User: The target is the DUF1775 domain-containing protein from Tianweitania sediminis.

Target sequence: MLKLAAAAAMTAALMGQALAHVSIEPAEAPAESTYKGVLKVGHGCEGAATTSIRVQIPEGVIAVKPMPKAGWELSTKVESYSEPVRYYDQSLTEGVREIAWTGGKLPDDWYDEFVFRARLPKAEPGTVIRFPVVQDCEATTVRWIEVPAEGQDSHDLKEPAPEVTITPAAPHHH

Starting minibinder: QDDEEVTDAEIERRIPPGAGEFFLEPLPPDEDGEEWARYLEQYERWAEEVVRQLRAARRARRRQR

Advisor: All structures and binding outcomes here are predictions, with no measurements behind them.

User: With the starting binder as the reference, what happens with threonine in place of Glu21 and glutamate in place of Trp46?

Advisor: These sit in helices 2 and 3, with unknown contacts because the reference cannot be placed reliably on the target. The mutant is a predicted loss, and its placement is also uncertain.

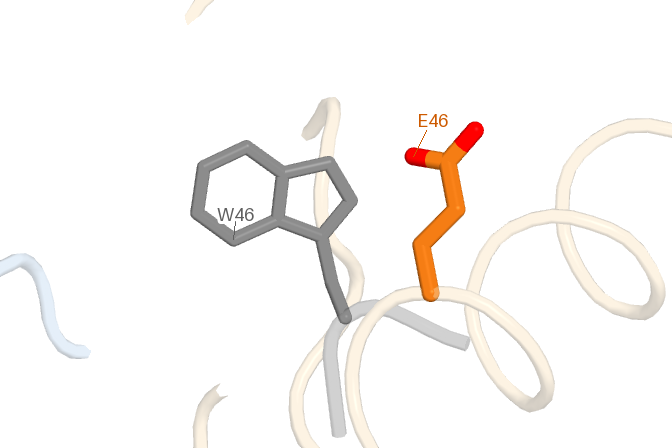
Glutamate in place of Trp46, with the old binder overlaid on the new pose, shows the old side chain in gray and the new in orange; target residues, blue when drawn, are out of range. Only one of the repeated predictions is pictured each time, with dashes for its possible hydrogen bonds; a bond that most other predictions lack is treated as absent in the text.

User: What about leucine in place of Gly20?

Advisor: This helix 2 glycine has no known partner. Replacing it brings a predicted loss, with no dependable structure to explain why.

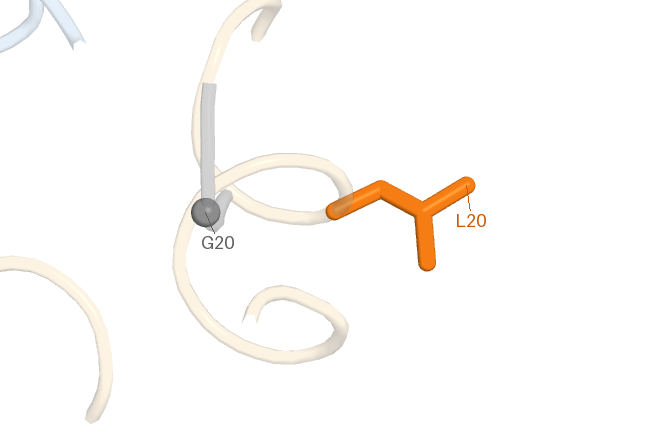
Leucine in place of Gly20 is overlaid on the old binder, with no target residue nearby.

User: And tryptophan in place of both Arg13 and Phe22?

Advisor: Their contacts, from helices 1 and 2, are unknown. A loss is predicted, the pose stays unsettled, and neither edit can be singled out.

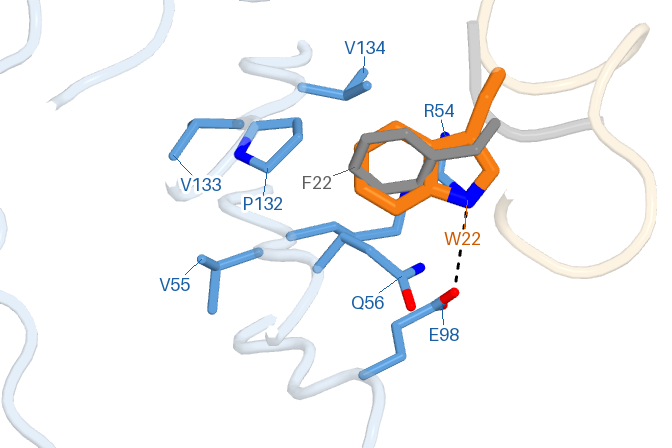
Tryptophan in place of Phe22 appears with target residues including Gln56, Pro132 and Val134.

User: How does glycine in place of Arg45 fare?

Advisor: Arg45, in helix 3, has no assignable contacts. This is a predicted loss. No reliable pose explains it, though glycine may destabilize the helix.

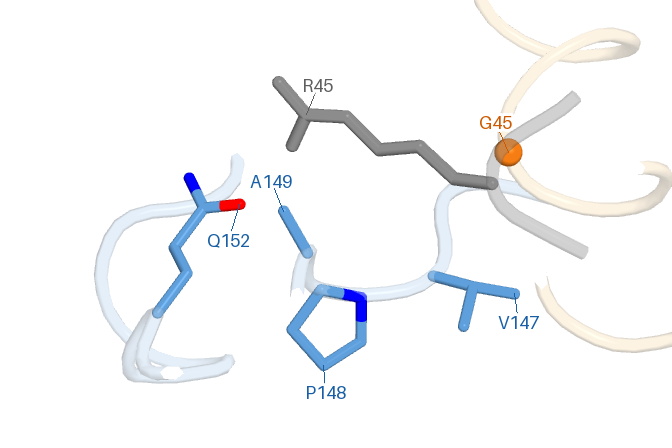
Glycine in place of Arg45 is shown with target Val147, Pro148, Ala149 and Gln152.

User: What about leucine in place of both Phe22 and Gln42?

Advisor: Neither Phe22 nor Gln42, in helix 3, has defined partners. The prediction is about level and the placement still doubtful, so the reference stays.

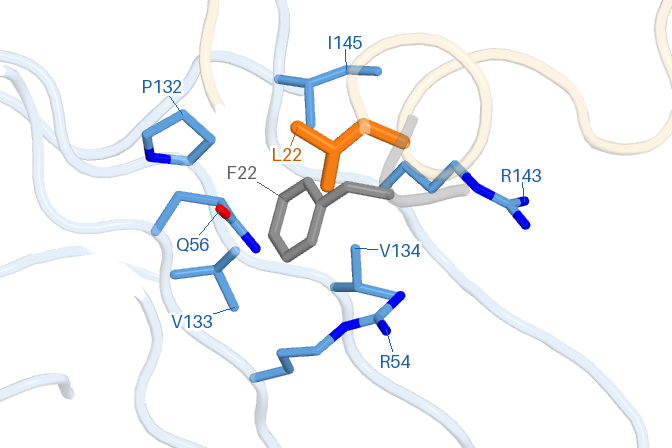
Leucine in place of Phe22 appears with target residues including Arg54, Pro132 and Ile145.

User: And valine in place of Arg45, with tyrosine in place of Arg52?

Advisor: What these helix 3 arginines touch is unknown. The pair gives a predicted loss, without trustworthy contacts to account for it.

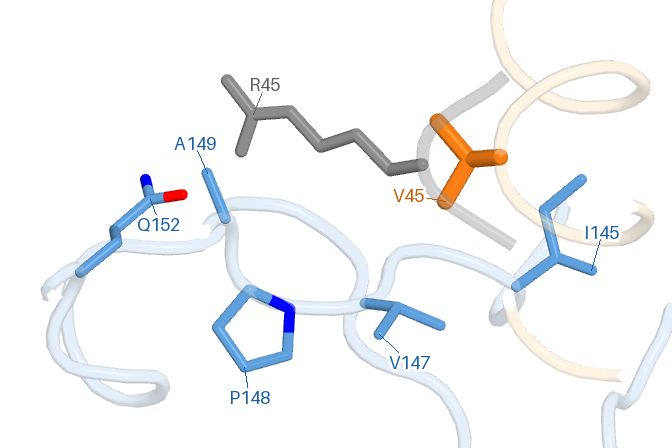
Valine in place of Arg45 is drawn with target residues including Val147, Ala149 and Gln152.

User: How about glutamine in place of Phe22 and valine in place of Gln53?

Advisor: Gln53, in helix 3, is as hard to place as Phe22. The result is a predicted loss, which the uncertain pose leaves unexplained.

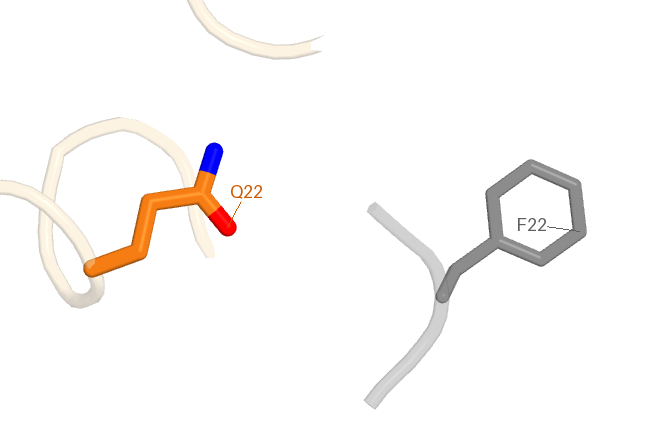
Glutamine in place of Phe22 is overlaid on the old binder, with no target residue in range.

User: What does arginine in place of Pro17 do?

Advisor: Pro17 lies in the loop before helix 2, its partners unknown. This mutant is a predicted gain and becomes the reference. It has a well-defined pose, in which Arg17 forms a backbone hydrogen bond to target Gln56 and a salt bridge with target Glu79. The charge pair may help settle the binder, as may the backbone NH that proline lacks.

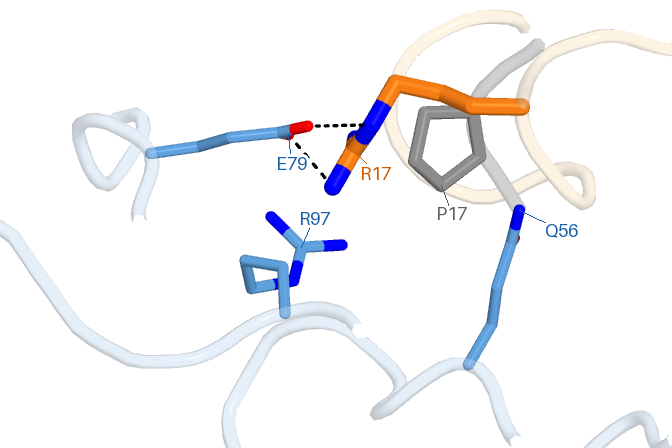
Arginine in place of Pro17 is shown with target Gln56, Glu79 and Arg97.

User: From there, what about serine in place of Pro16?

Advisor: This loop proline rests against target Pro132. Serine brings a predicted loss. The pose becomes uncertain, suggesting that this arrangement relies on the ring's packing or stiffness.

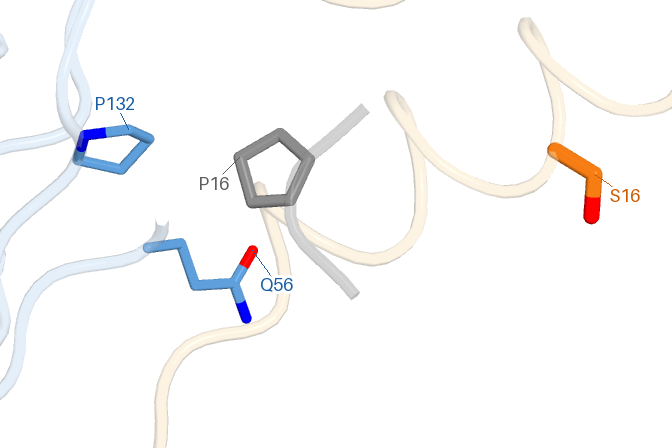
Serine in place of Pro16 is laid onto the reference pose beside target Gln56 and Pro132.

User: And lysine in place of Glu49, with serine in place of Ala60?

Advisor: Both are in helix 3, where Glu49 forms a salt bridge with target Arg130 and Ala60 grazes target Glu124. The predicted loss is large, and no clear pose remains. Putting a positive charge opposite Arg130 is the likelier cause, although the edits are not separated.

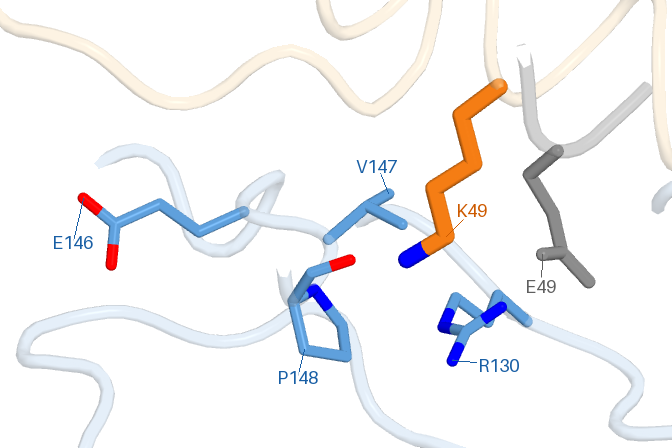
Lysine in place of Glu49 is laid onto the reference pose with target Arg130, Glu146, Val147 and Pro148.

User: What about asparagine in place of Arg17 and tryptophan in place of Arg45?

Advisor: Arg17 holds target Gln56 and Glu79. Arg45 lies against target Val147 and Ala149, and hydrogen bonds to the target's Gln152 and Val147 backbone. A large predicted loss follows, with no reliable placement. Asparagine cannot keep the salt bridge, and rigid tryptophan probably cannot reproduce arginine's hydrogen bonds; either could matter.

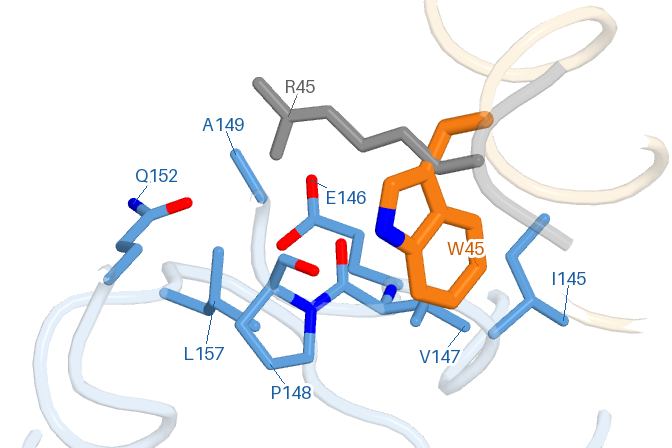
Tryptophan in place of Arg45 is laid onto the reference pose near target residues including Val147, Ala149 and Gln152.

User: How do tyrosine in place of Gln42 and arginine in place of Trp46 fare?

Advisor: Gln42 touches target Glu146 and hydrogen bonds to the backbone of target Val147. Trp46 nestles among target Arg130, Pro132 and Val147, with a hydrogen bond to the backbone of target Ile145. Together the edits cause a large predicted loss, and the pose is no longer dependable. Arginine may suit a partly nonpolar patch beside Arg130 poorly, while tyrosine may forfeit glutamine's hydrogen bond.

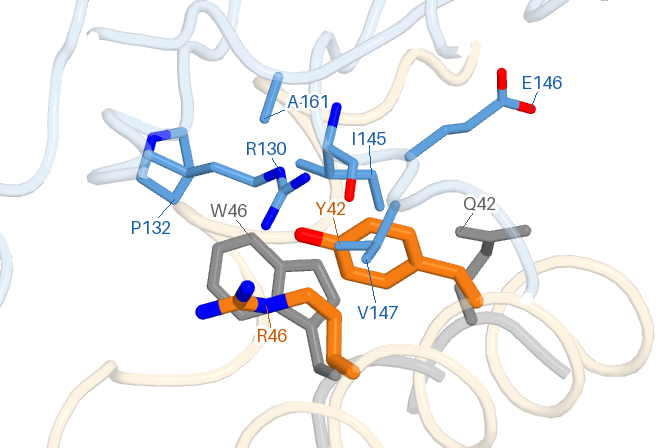
Arginine in place of Trp46 and tyrosine in place of Gln42 are laid onto the reference pose with target residues including Arg130, Pro132 and Val147.

User: And leucine in place of Phe22, with tyrosine in place of Phe23?

Advisor: In helix 2, Phe22 contacts target Gln56, Glu98, Pro132, Val133 and Val134, while Phe23 leans on target Ile145. The mutant shows a predicted loss, and its contacts cannot be assigned. Leucine may underfill the site, or tyrosine's hydroxyl may sit badly against a nonpolar surface.

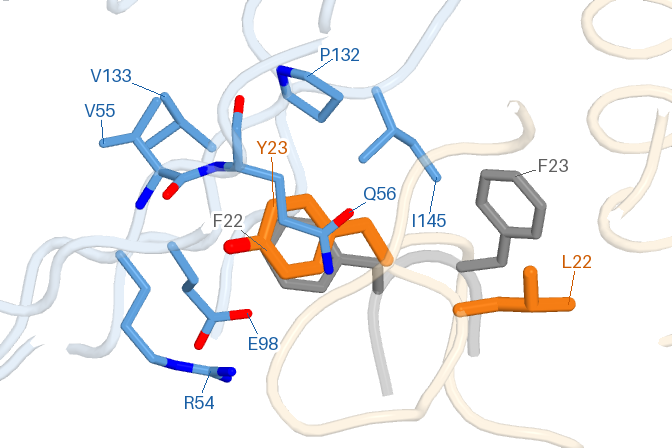
Leucine in place of Phe22 and tyrosine in place of Phe23 are laid onto the reference pose with target residues including Gln56, Pro132 and Ile145.

User: What happens with serine in place of Glu25 and arginine in place of Glu48?

Advisor: Glu25, in the loop after helix 2, only brushes target Arg143, and Glu48, in helix 3, has no lasting target contact. The outcome is a large predicted gain, making this the reference.

Ser25 forms a backbone hydrogen bond to target Arg54, while Arg48 finds no steady partner. The pose also shifts: binder Arg14 gives up its salt bridge with target Glu59 and meets target Ser82, and binder Pro16 moves from target Pro132 to Glu79 and Arg97. The smaller serine may let the loop seat better, but the change in charge could also contribute, so neither edit earns sole credit.

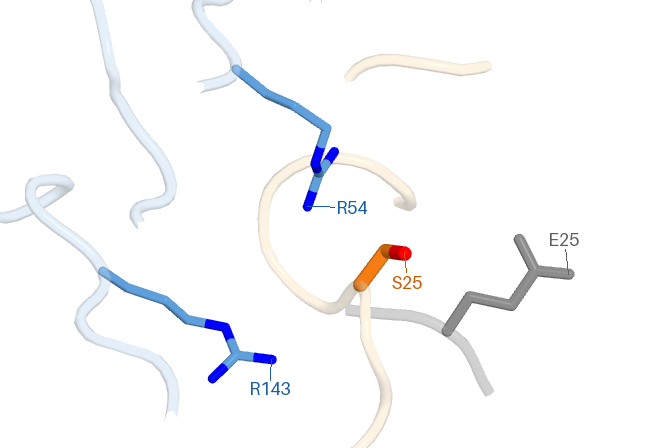
Serine in place of Glu25 appears with target Arg54 and Arg143, with the old binder laid onto the new pose.

User: What about proline in place of Arg17 and glutamine in place of Pro28?

Advisor: In the shifted pose, Arg17 no longer has a steady target contact, and loop residue Pro28 just skims target Arg143. A gain is predicted, and both edits enter the reference.

Neither new residue engages the target consistently. Elsewhere, binder Ala19 meets target Gln56, and the Ser25 backbone bond switches from target Arg54 to Arg143. Binder Leu24 loses its backbone bond to Arg143, and binder Pro26 leaves target Thr141. Any benefit seems indirect, perhaps through loop shape, and arginine at position 17 apparently helps only in the earlier setting.

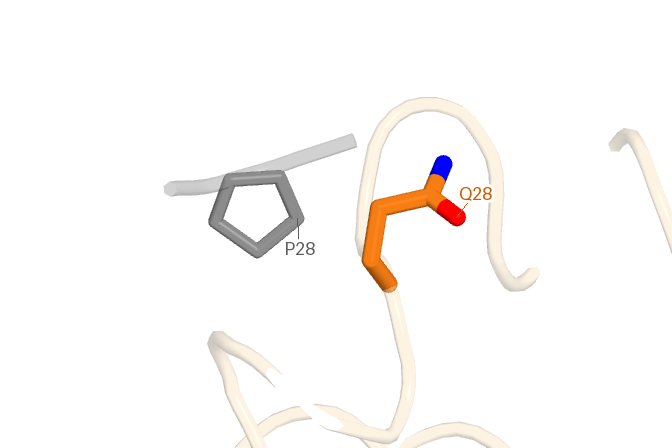
Glutamine in place of Pro28 is overlaid on the old binder, with no target residue close enough to draw.

User: On this reference, what does serine in place of Pro16 do?

Advisor: Pro16 now sits against target Glu79 and Arg97. The prediction is essentially unchanged, so the reference keeps proline. Ser16 retains the Arg97 contact and hydrogen bonds to Glu79. These polar neighbors may accommodate serine better than target Pro132 does in the earlier pose.

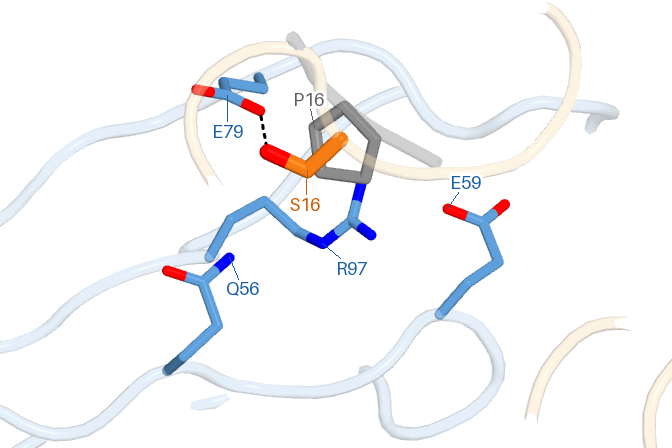
Serine in place of Pro16 is shown with target Gln56, Glu59, Glu79 and Arg97.

User: Which design comes out best overall?

Advisor: The current reference does, with a large predicted gain over the start and a confidently modelled interface. Position 17 is proline again, leaving serine in place of Glu25, glutamine in place of Pro28 and arginine in place of Glu48.

Final sequence: QDDEEVTDAEIERRIPPGAGEFFLSPLQPDEDGEEWARYLEQYERWAREVVRQLRAARRARRRQR

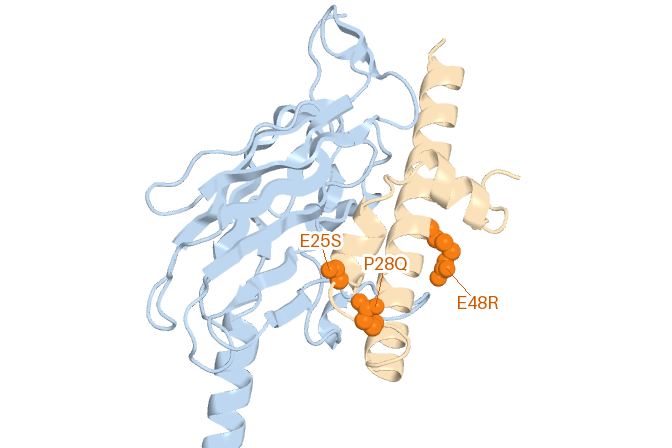
The final complex shows the target in pale blue, the binder in pale orange and the side chains that differ from the start as orange spheres.

User: What does this target want from a binder?

Advisor: The predictions favor an aromatic center around target Pro132. Binder Phe22 reaches the strands bearing target Gln56 and Val134, Phe23 covers target Ile145, and Trp46 meets target Pro58 and Val147. Beside them, hydrogen bond donors at binder Gln42 and Arg45 engage the backbone of target Val147, and an acidic residue at position 49 pairs with target Arg130. Support comes mostly from modelled contacts and paired edits, so individual contributions are uncertain.

Farther along helix 3, positive side chains suit the target's acids: binder Arg58 and Arg61 pair with target Glu83, and Arg63 with target Glu124. The predictions also favor a small serine at binder position 25, whose backbone bonds to target Arg143, in combination with binder Arg48 and Gln28.

They disfavor mutants that replace the central aromatics with polar or charged residues, put a positive charge opposite target Arg130, or give up binder Arg45. Preferences at binder positions 16 and 17 appear to depend on the pose, so they need rechecking whenever it shifts.